The target is Gar1, an H/ACA RNA-protein complex protein from Sulfolobaceae.

Target sequence: MTRSRLIELGTYEKKTLKNKYLIKANKNDYVHLNPIGKIIIDEQGKRVAKVIDVIGNINEPYILAYPLTEDEPKTKLYLEITNRESKKRRNRR

Starting nanobody, numbered sequentially along its chain: QVKLQQSGGGLVQPGGSLRLSCAASESLDDVLKMGWYRQAPGNQRELVATIIEDGTTYYADSVKGRFTISRDNAKNTVYLQMNNLEPGDTAVYYCNLIDLLDPINRGNYWGQGTQVTVSS

All structures and outcomes described here are model predictions, not experimental results.

Trial 1 makes the replacements T50I, Y58W and R106K in the starting nanobody, our first template. What they produce is much weaker predicted binding. In the template, T50 and Y58 of CDR2 both rest against target I55, while R106 of CDR3 touches target I36. The variant cannot be placed reliably on the target. Enlarging both side chains around target I55 may crowd that surface.

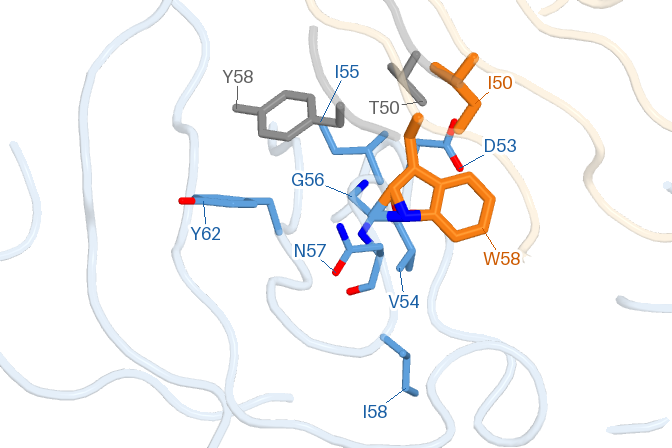
Y58W and T50I near target I55, G56 and Y62, with old side chains gray, new ones orange and target residues blue. These views use one predicted model apiece and draw its polar contacts as dashes; a bond that most other predictions lack is treated as absent in the text.

Trial 2 introduces E53D, Y59L and Y109R. Following these replacements, predicted binding is enhanced. Binder D53, a methylene shorter than glutamate, keeps the hydrogen bonds to target T16 and the backbone of target L17 and K18. L59 still bonds to target N57 through its backbone, and position 109 makes no lasting contact either way. Elsewhere, binder Q44 gains a hydrogen bond to target H32, and binder L100 meets target K18. The edited positions themselves do not explain the gain. All three replacements enter the template.

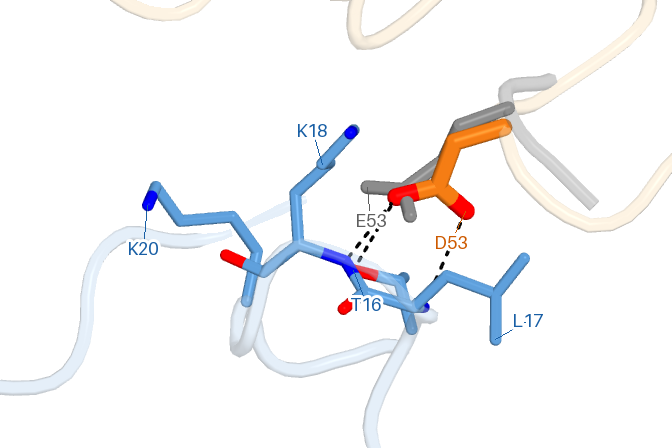
E53D beside target T16, L17, K18 and K20.

In trial 3, the Y58I, I98L and I104L variant is predicted to leave the nanobody far less able to bind. I58 keeps target I55 and Y62 but trades target G56 for L22. In CDR3, L98 loses target I52, and L104 lets go of target K50 and I52. Despite new contacts elsewhere, binder D53 also loses its hydrogen bond to target T16. Leucine and isoleucine are the same size but branch differently, so they need not pack alike.

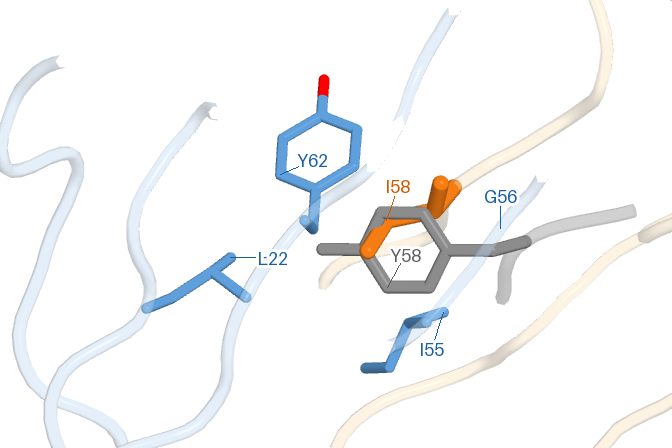
Y58I among target L22, I55, G56 and Y62.

Trial 4 combines D53S and L100E. What this variant does to modelled binding is reduce it sharply, and no dependable complex emerges. Serine may be too short to reproduce the aspartate's hydrogen bonds to the target's T16 to K18 segment. Glutamate at 100 removes a nonpolar contact with target K18, and an opposite charge nearby does not guarantee a salt bridge.

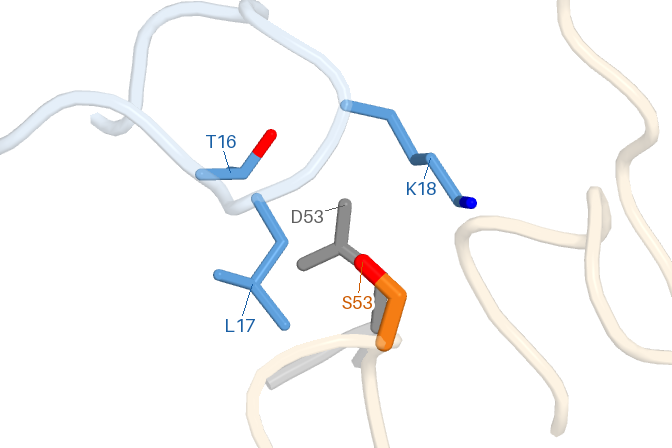
D53S overlaid on the template's pose, with target T16, L17 and K18.

In trial 5, with Y58N, L59R and P103I introduced, predicted affinity falls steeply. The template's Y58 lies across target I55, G56 and Y62, its L59 backbone bonds to target N57, and its P103 touches target I52. The variant's placement is uncertain, so we can only infer a cause. One candidate is that a small, polar asparagine cannot cover the surface that an aromatic ring does.

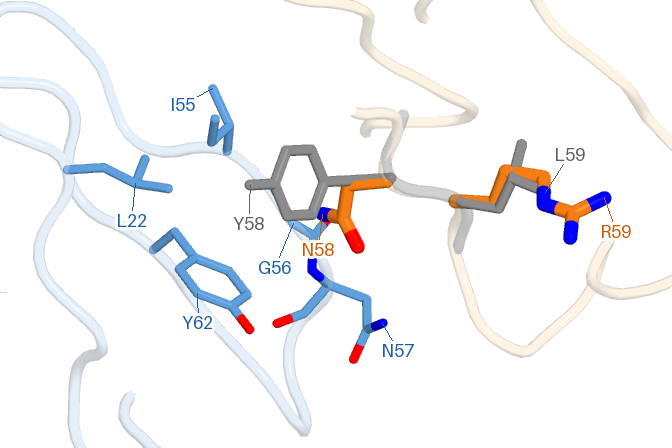
Y58N and L59R overlaid on the template's pose, near target I55, G56, N57 and Y62.

Trial 6 pairs D53E with L59R, and what this produces is weaker computed binding. E53 retains the hydrogen bonds to the target's T16 to K18 segment but stops packing against target L17. R59 loses the backbone bond to target N57 and only grazes it. Binder L32 shifts from target I52 and L64 toward K18, and binder L100 leaves target K18. Notice that even a backbone contact can vanish when side chains change.

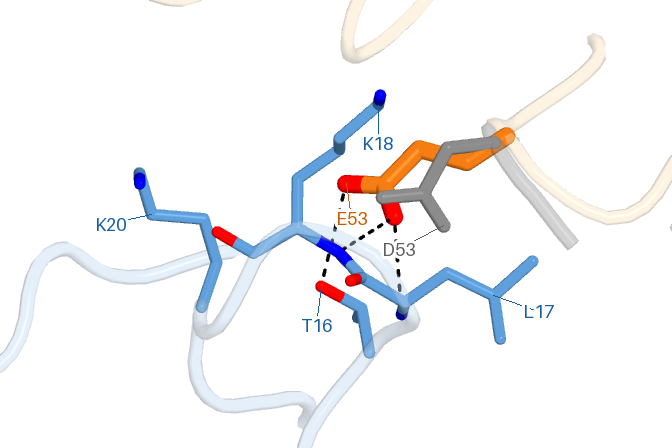
D53E with target T16, L17, K18 and K20.

Trial 7 brings K33S, D54K and L59I, after which predicted binding is greatly reduced. In the template, binder K33 forms a salt bridge with target D53, and binder D54 forms one with target K14. Serine removes the first pairing, while lysine sets like charges together at the second. Either could explain why no convincing complex is found, although a contribution from I59 cannot be excluded.

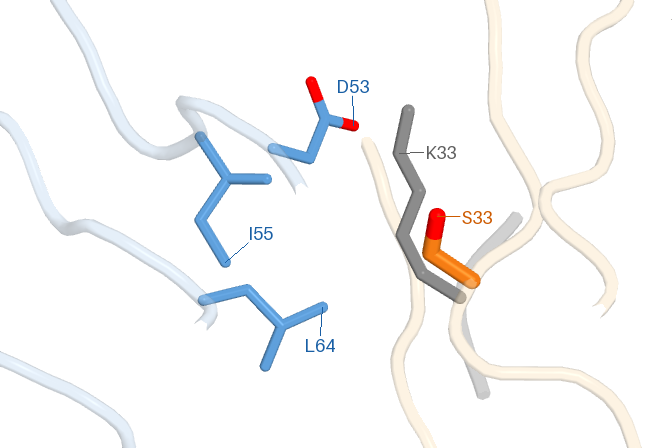
K33S overlaid on the template's pose, with target D53, I55 and L64.

In trial 8, the T50W, D54M and L59S variant is expected to be much less able to bind. Its position on the target is unresolved. Tryptophan is probably too bulky for the place where T50 meets target I55, and methionine has no charge to offer target K14. Serine could in principle keep the backbone bond to target N57.

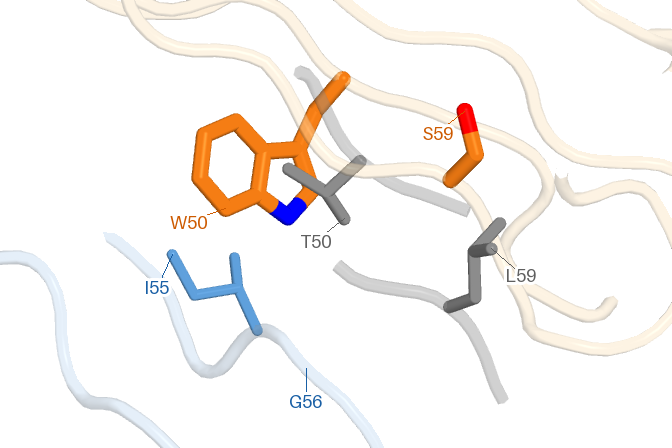
T50W and L59S with target I55 and G56.

Trial 9 tests L32E, D53L and I104E. What they do to predicted binding is lower it severely, leaving no trustworthy arrangement to inspect. Binder L32 normally nestles against target K20, I52 and L64, a largely nonpolar setting in which a charge may be costly. Leucine at 53 has no side-chain hydrogen bonds to give, and E104 replaces a residue lying against target K50 and I52. Their separate effects cannot be told apart.

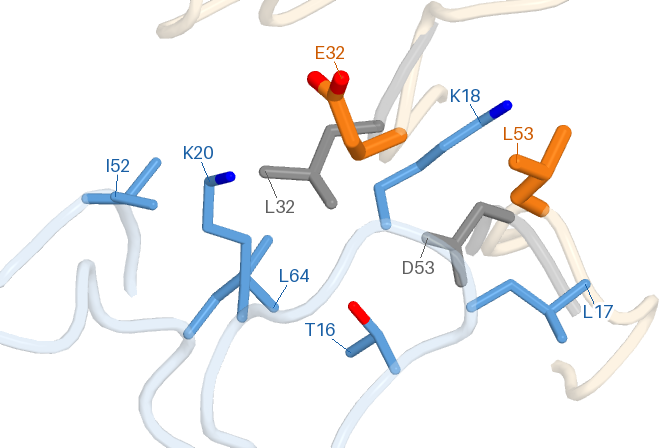
L32E and D53L overlaid on the template's pose, with target T16, L17, K18, K20, I52 and L64.

In trial 10, with I104E and R106F introduced, predicted affinity rises. R106 has no persistent contact in the template, whereas F106 lays its ring against target I36 and G37. E104 gives up the isoleucine's contacts with target K50 and I52. Binder L100 gains target K20, and binder P103 loses target I52. The new aromatic packing may outweigh the losses, though neither replacement is tested alone. Both are carried forward, and I104E now looks unlikely to account for trial 9 by itself.

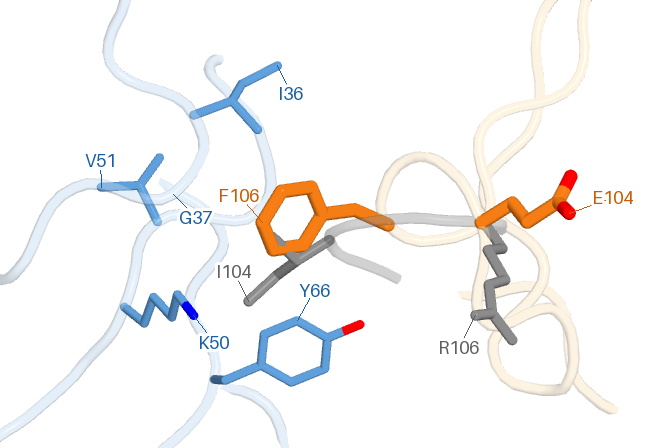
I104E and R106F near target I36, G37, K50 and Y66, with the old binder overlaid on the new pose.

Trial 11 makes D53Y and Y58N. What they produce is far weaker modelled binding, with no well-defined complex. A bulky ring replaces the compact carboxylate beside target T16, L17 and K18, while a small amide replaces the ring over target I55 and Y62. Each site plausibly receives a side chain of unsuitable size and chemistry.

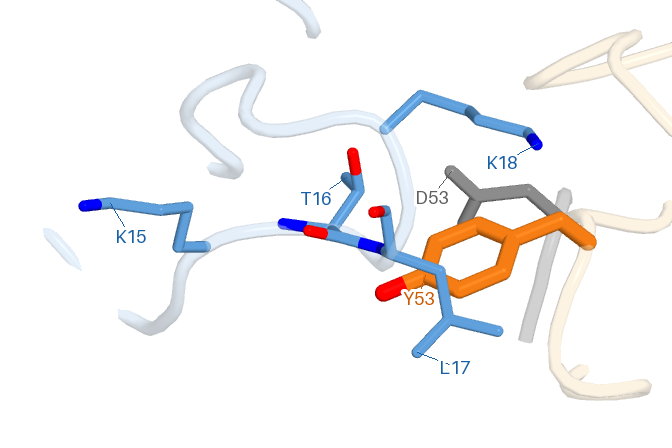
D53Y overlaid on the template's pose, with target K15, T16, L17 and K18.

Trial 12 introduces D54G, Y58G and L100F. Following these, computed binding is strongly reduced, and the nanobody finds no clear placement. The glycines delete the salt bridge to target K14 and the aromatic cover of target I55, and they may also loosen CDR2. Against that background, we cannot tell how phenylalanine at 100 suits target K18 and K20.

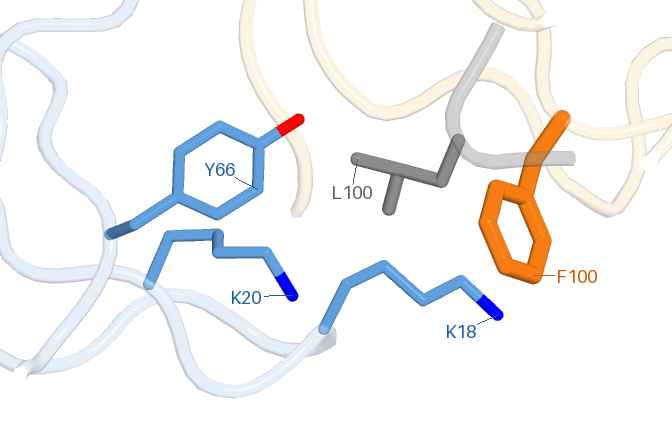
L100F overlaid on the template's pose, with target K18, K20 and Y66.

In trial 13, the T56S, L59Y and I98L variant is predicted to be about as able to bind as the template. S56 keeps a hydroxyl and the hydrogen bond to target K14, and Y59 keeps the backbone bond to target N57. L98 holds target I52 but not target D53. Elsewhere, gains such as a salt bridge from binder K64 to target E60 may offset losses such as the contact of binder L100 with target K20. The template is unchanged.

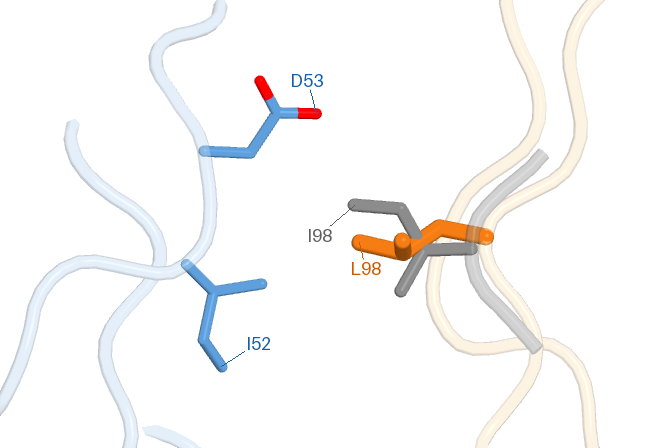
I98L beside target I52 and D53.

Trial 14 changes the binder by I52L and D53L. What this does to predicted binding is cut it drastically, and no reliable structure results. Binder I52 only brushes target K14, I55 and L64, whereas binder D53 is hydrogen bonded to the target's T16 to K18 segment. Losing those bonds is a likely cause, consistent with the other variants lacking an acid at 53, but each carries additional replacements.

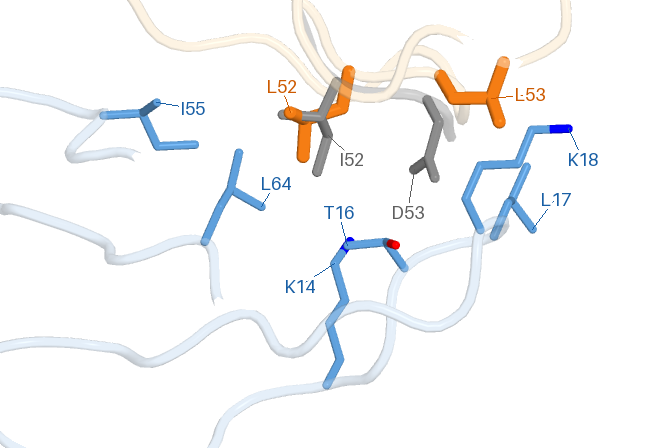
D53L and I52L overlaid on the template's pose, with target K14, T16, L17, K18, I55 and L64.

In trial 15, with L59Y, L100I and P103G introduced, computed affinity rises. Y59 preserves the backbone bond to target N57, I100 keeps target K20 while leaving target K18, and G103 just skims target Y66. The larger changes are nearby: binder E104 now forms a salt bridge with target K50 and leans on target Y66, and binder F106 moves from target I36 and G37 to I52. Exchanging rigid proline for flexible glycine may let CDR3 settle differently, though this is not isolated. All three replacements join the template.

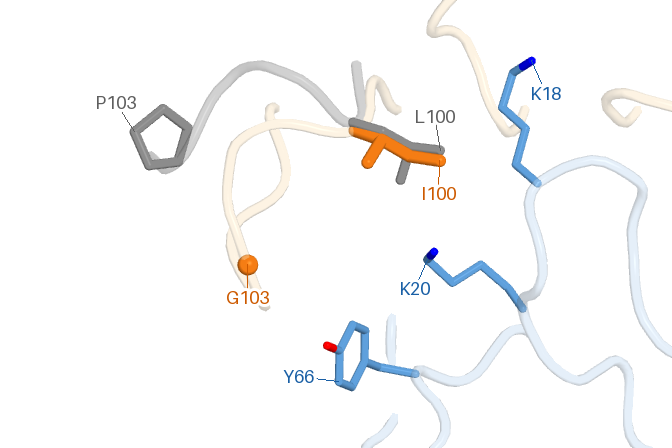
L100I and P103G with target K18, K20 and Y66.

Trial 16 combines I98L, D99R and N108P, and what they produce is weaker predicted binding. L98 touches target I52 as isoleucine does, and positions 99 and 108 have no stable target contact before or after. The contacts therefore do not explain the decline. The charge reversal or the proline might disturb the shape of CDR3.

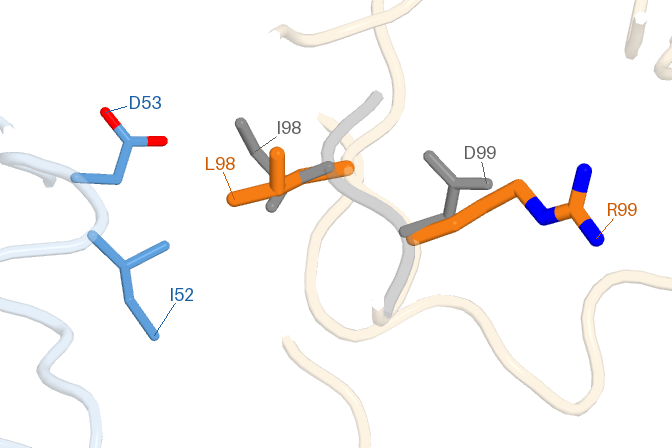
I98L and D99R with target I52 and D53.

Trial 17 introduces T56S, I98L and R109Y, after which modelled binding is essentially unaltered. S56 again bonds to target K14, L98 makes only glancing contact with target I52 and D53, and neither residue at 109 engages the target steadily. Binder K33 loses its packing against target I55, and binder I100 loses target K20, at little apparent cost. The template stays as it is.

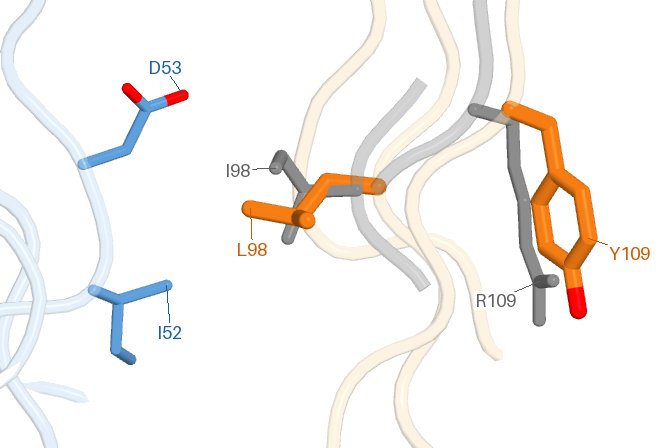
I98L and R109Y with target I52 and D53.

The best design overall comes from trial 15. It carries E53D, L100I, P103G, I104E, R106F and Y109R, with position 59 back at its original tyrosine. Its interface is modelled with confidence, and it is predicted to bind far better than the starting nanobody.

Final sequence: QVKLQQSGGGLVQPGGSLRLSCAASESLDDVLKMGWYRQAPGNQRELVATIIDDGTTYYADSVKGRFTISRDNAKNTVYLQMNNLEPGDTAVYYCNLIDILDGENFGNRWGQGTQVTVSS

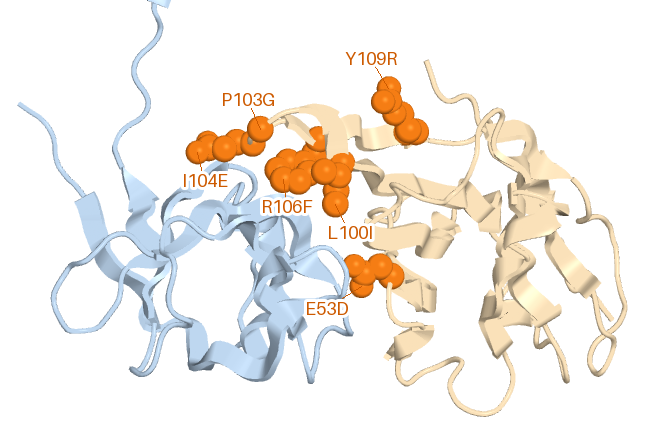
The whole final complex, with the target pale blue, the binder pale orange and side chains that differ from the start as orange spheres.

Against Gar1, the predictions favor a binder whose CDR2 carries much of the interface. They favor an acid at binder position 53, aspartate in the best design, to hydrogen bond with the target's T16 to K18 segment. Around target I55, they favor a small threonine at binder position 50 and tyrosine at 58. Charges should be complementary, with binder K33 facing target D53, binder D54 facing target K14 and binder E104 facing target K50. Threonine or serine serves at 56, and tyrosine or leucine at 59 supports the backbone bond to target N57.

The favored nonpolar side chains are binder L32, I98, I100 and F106, which together cover target K20, I52 and L64, alongside a glycine at 103 in CDR3. The predictions argue against removing the acid at 53 or the tyrosine at 58, enlarging position 50, breaking the salt bridges at 33 and 54, and placing a charge at 32 or 59. Because every trial combines replacements, these preferences are inferences from groups of changes.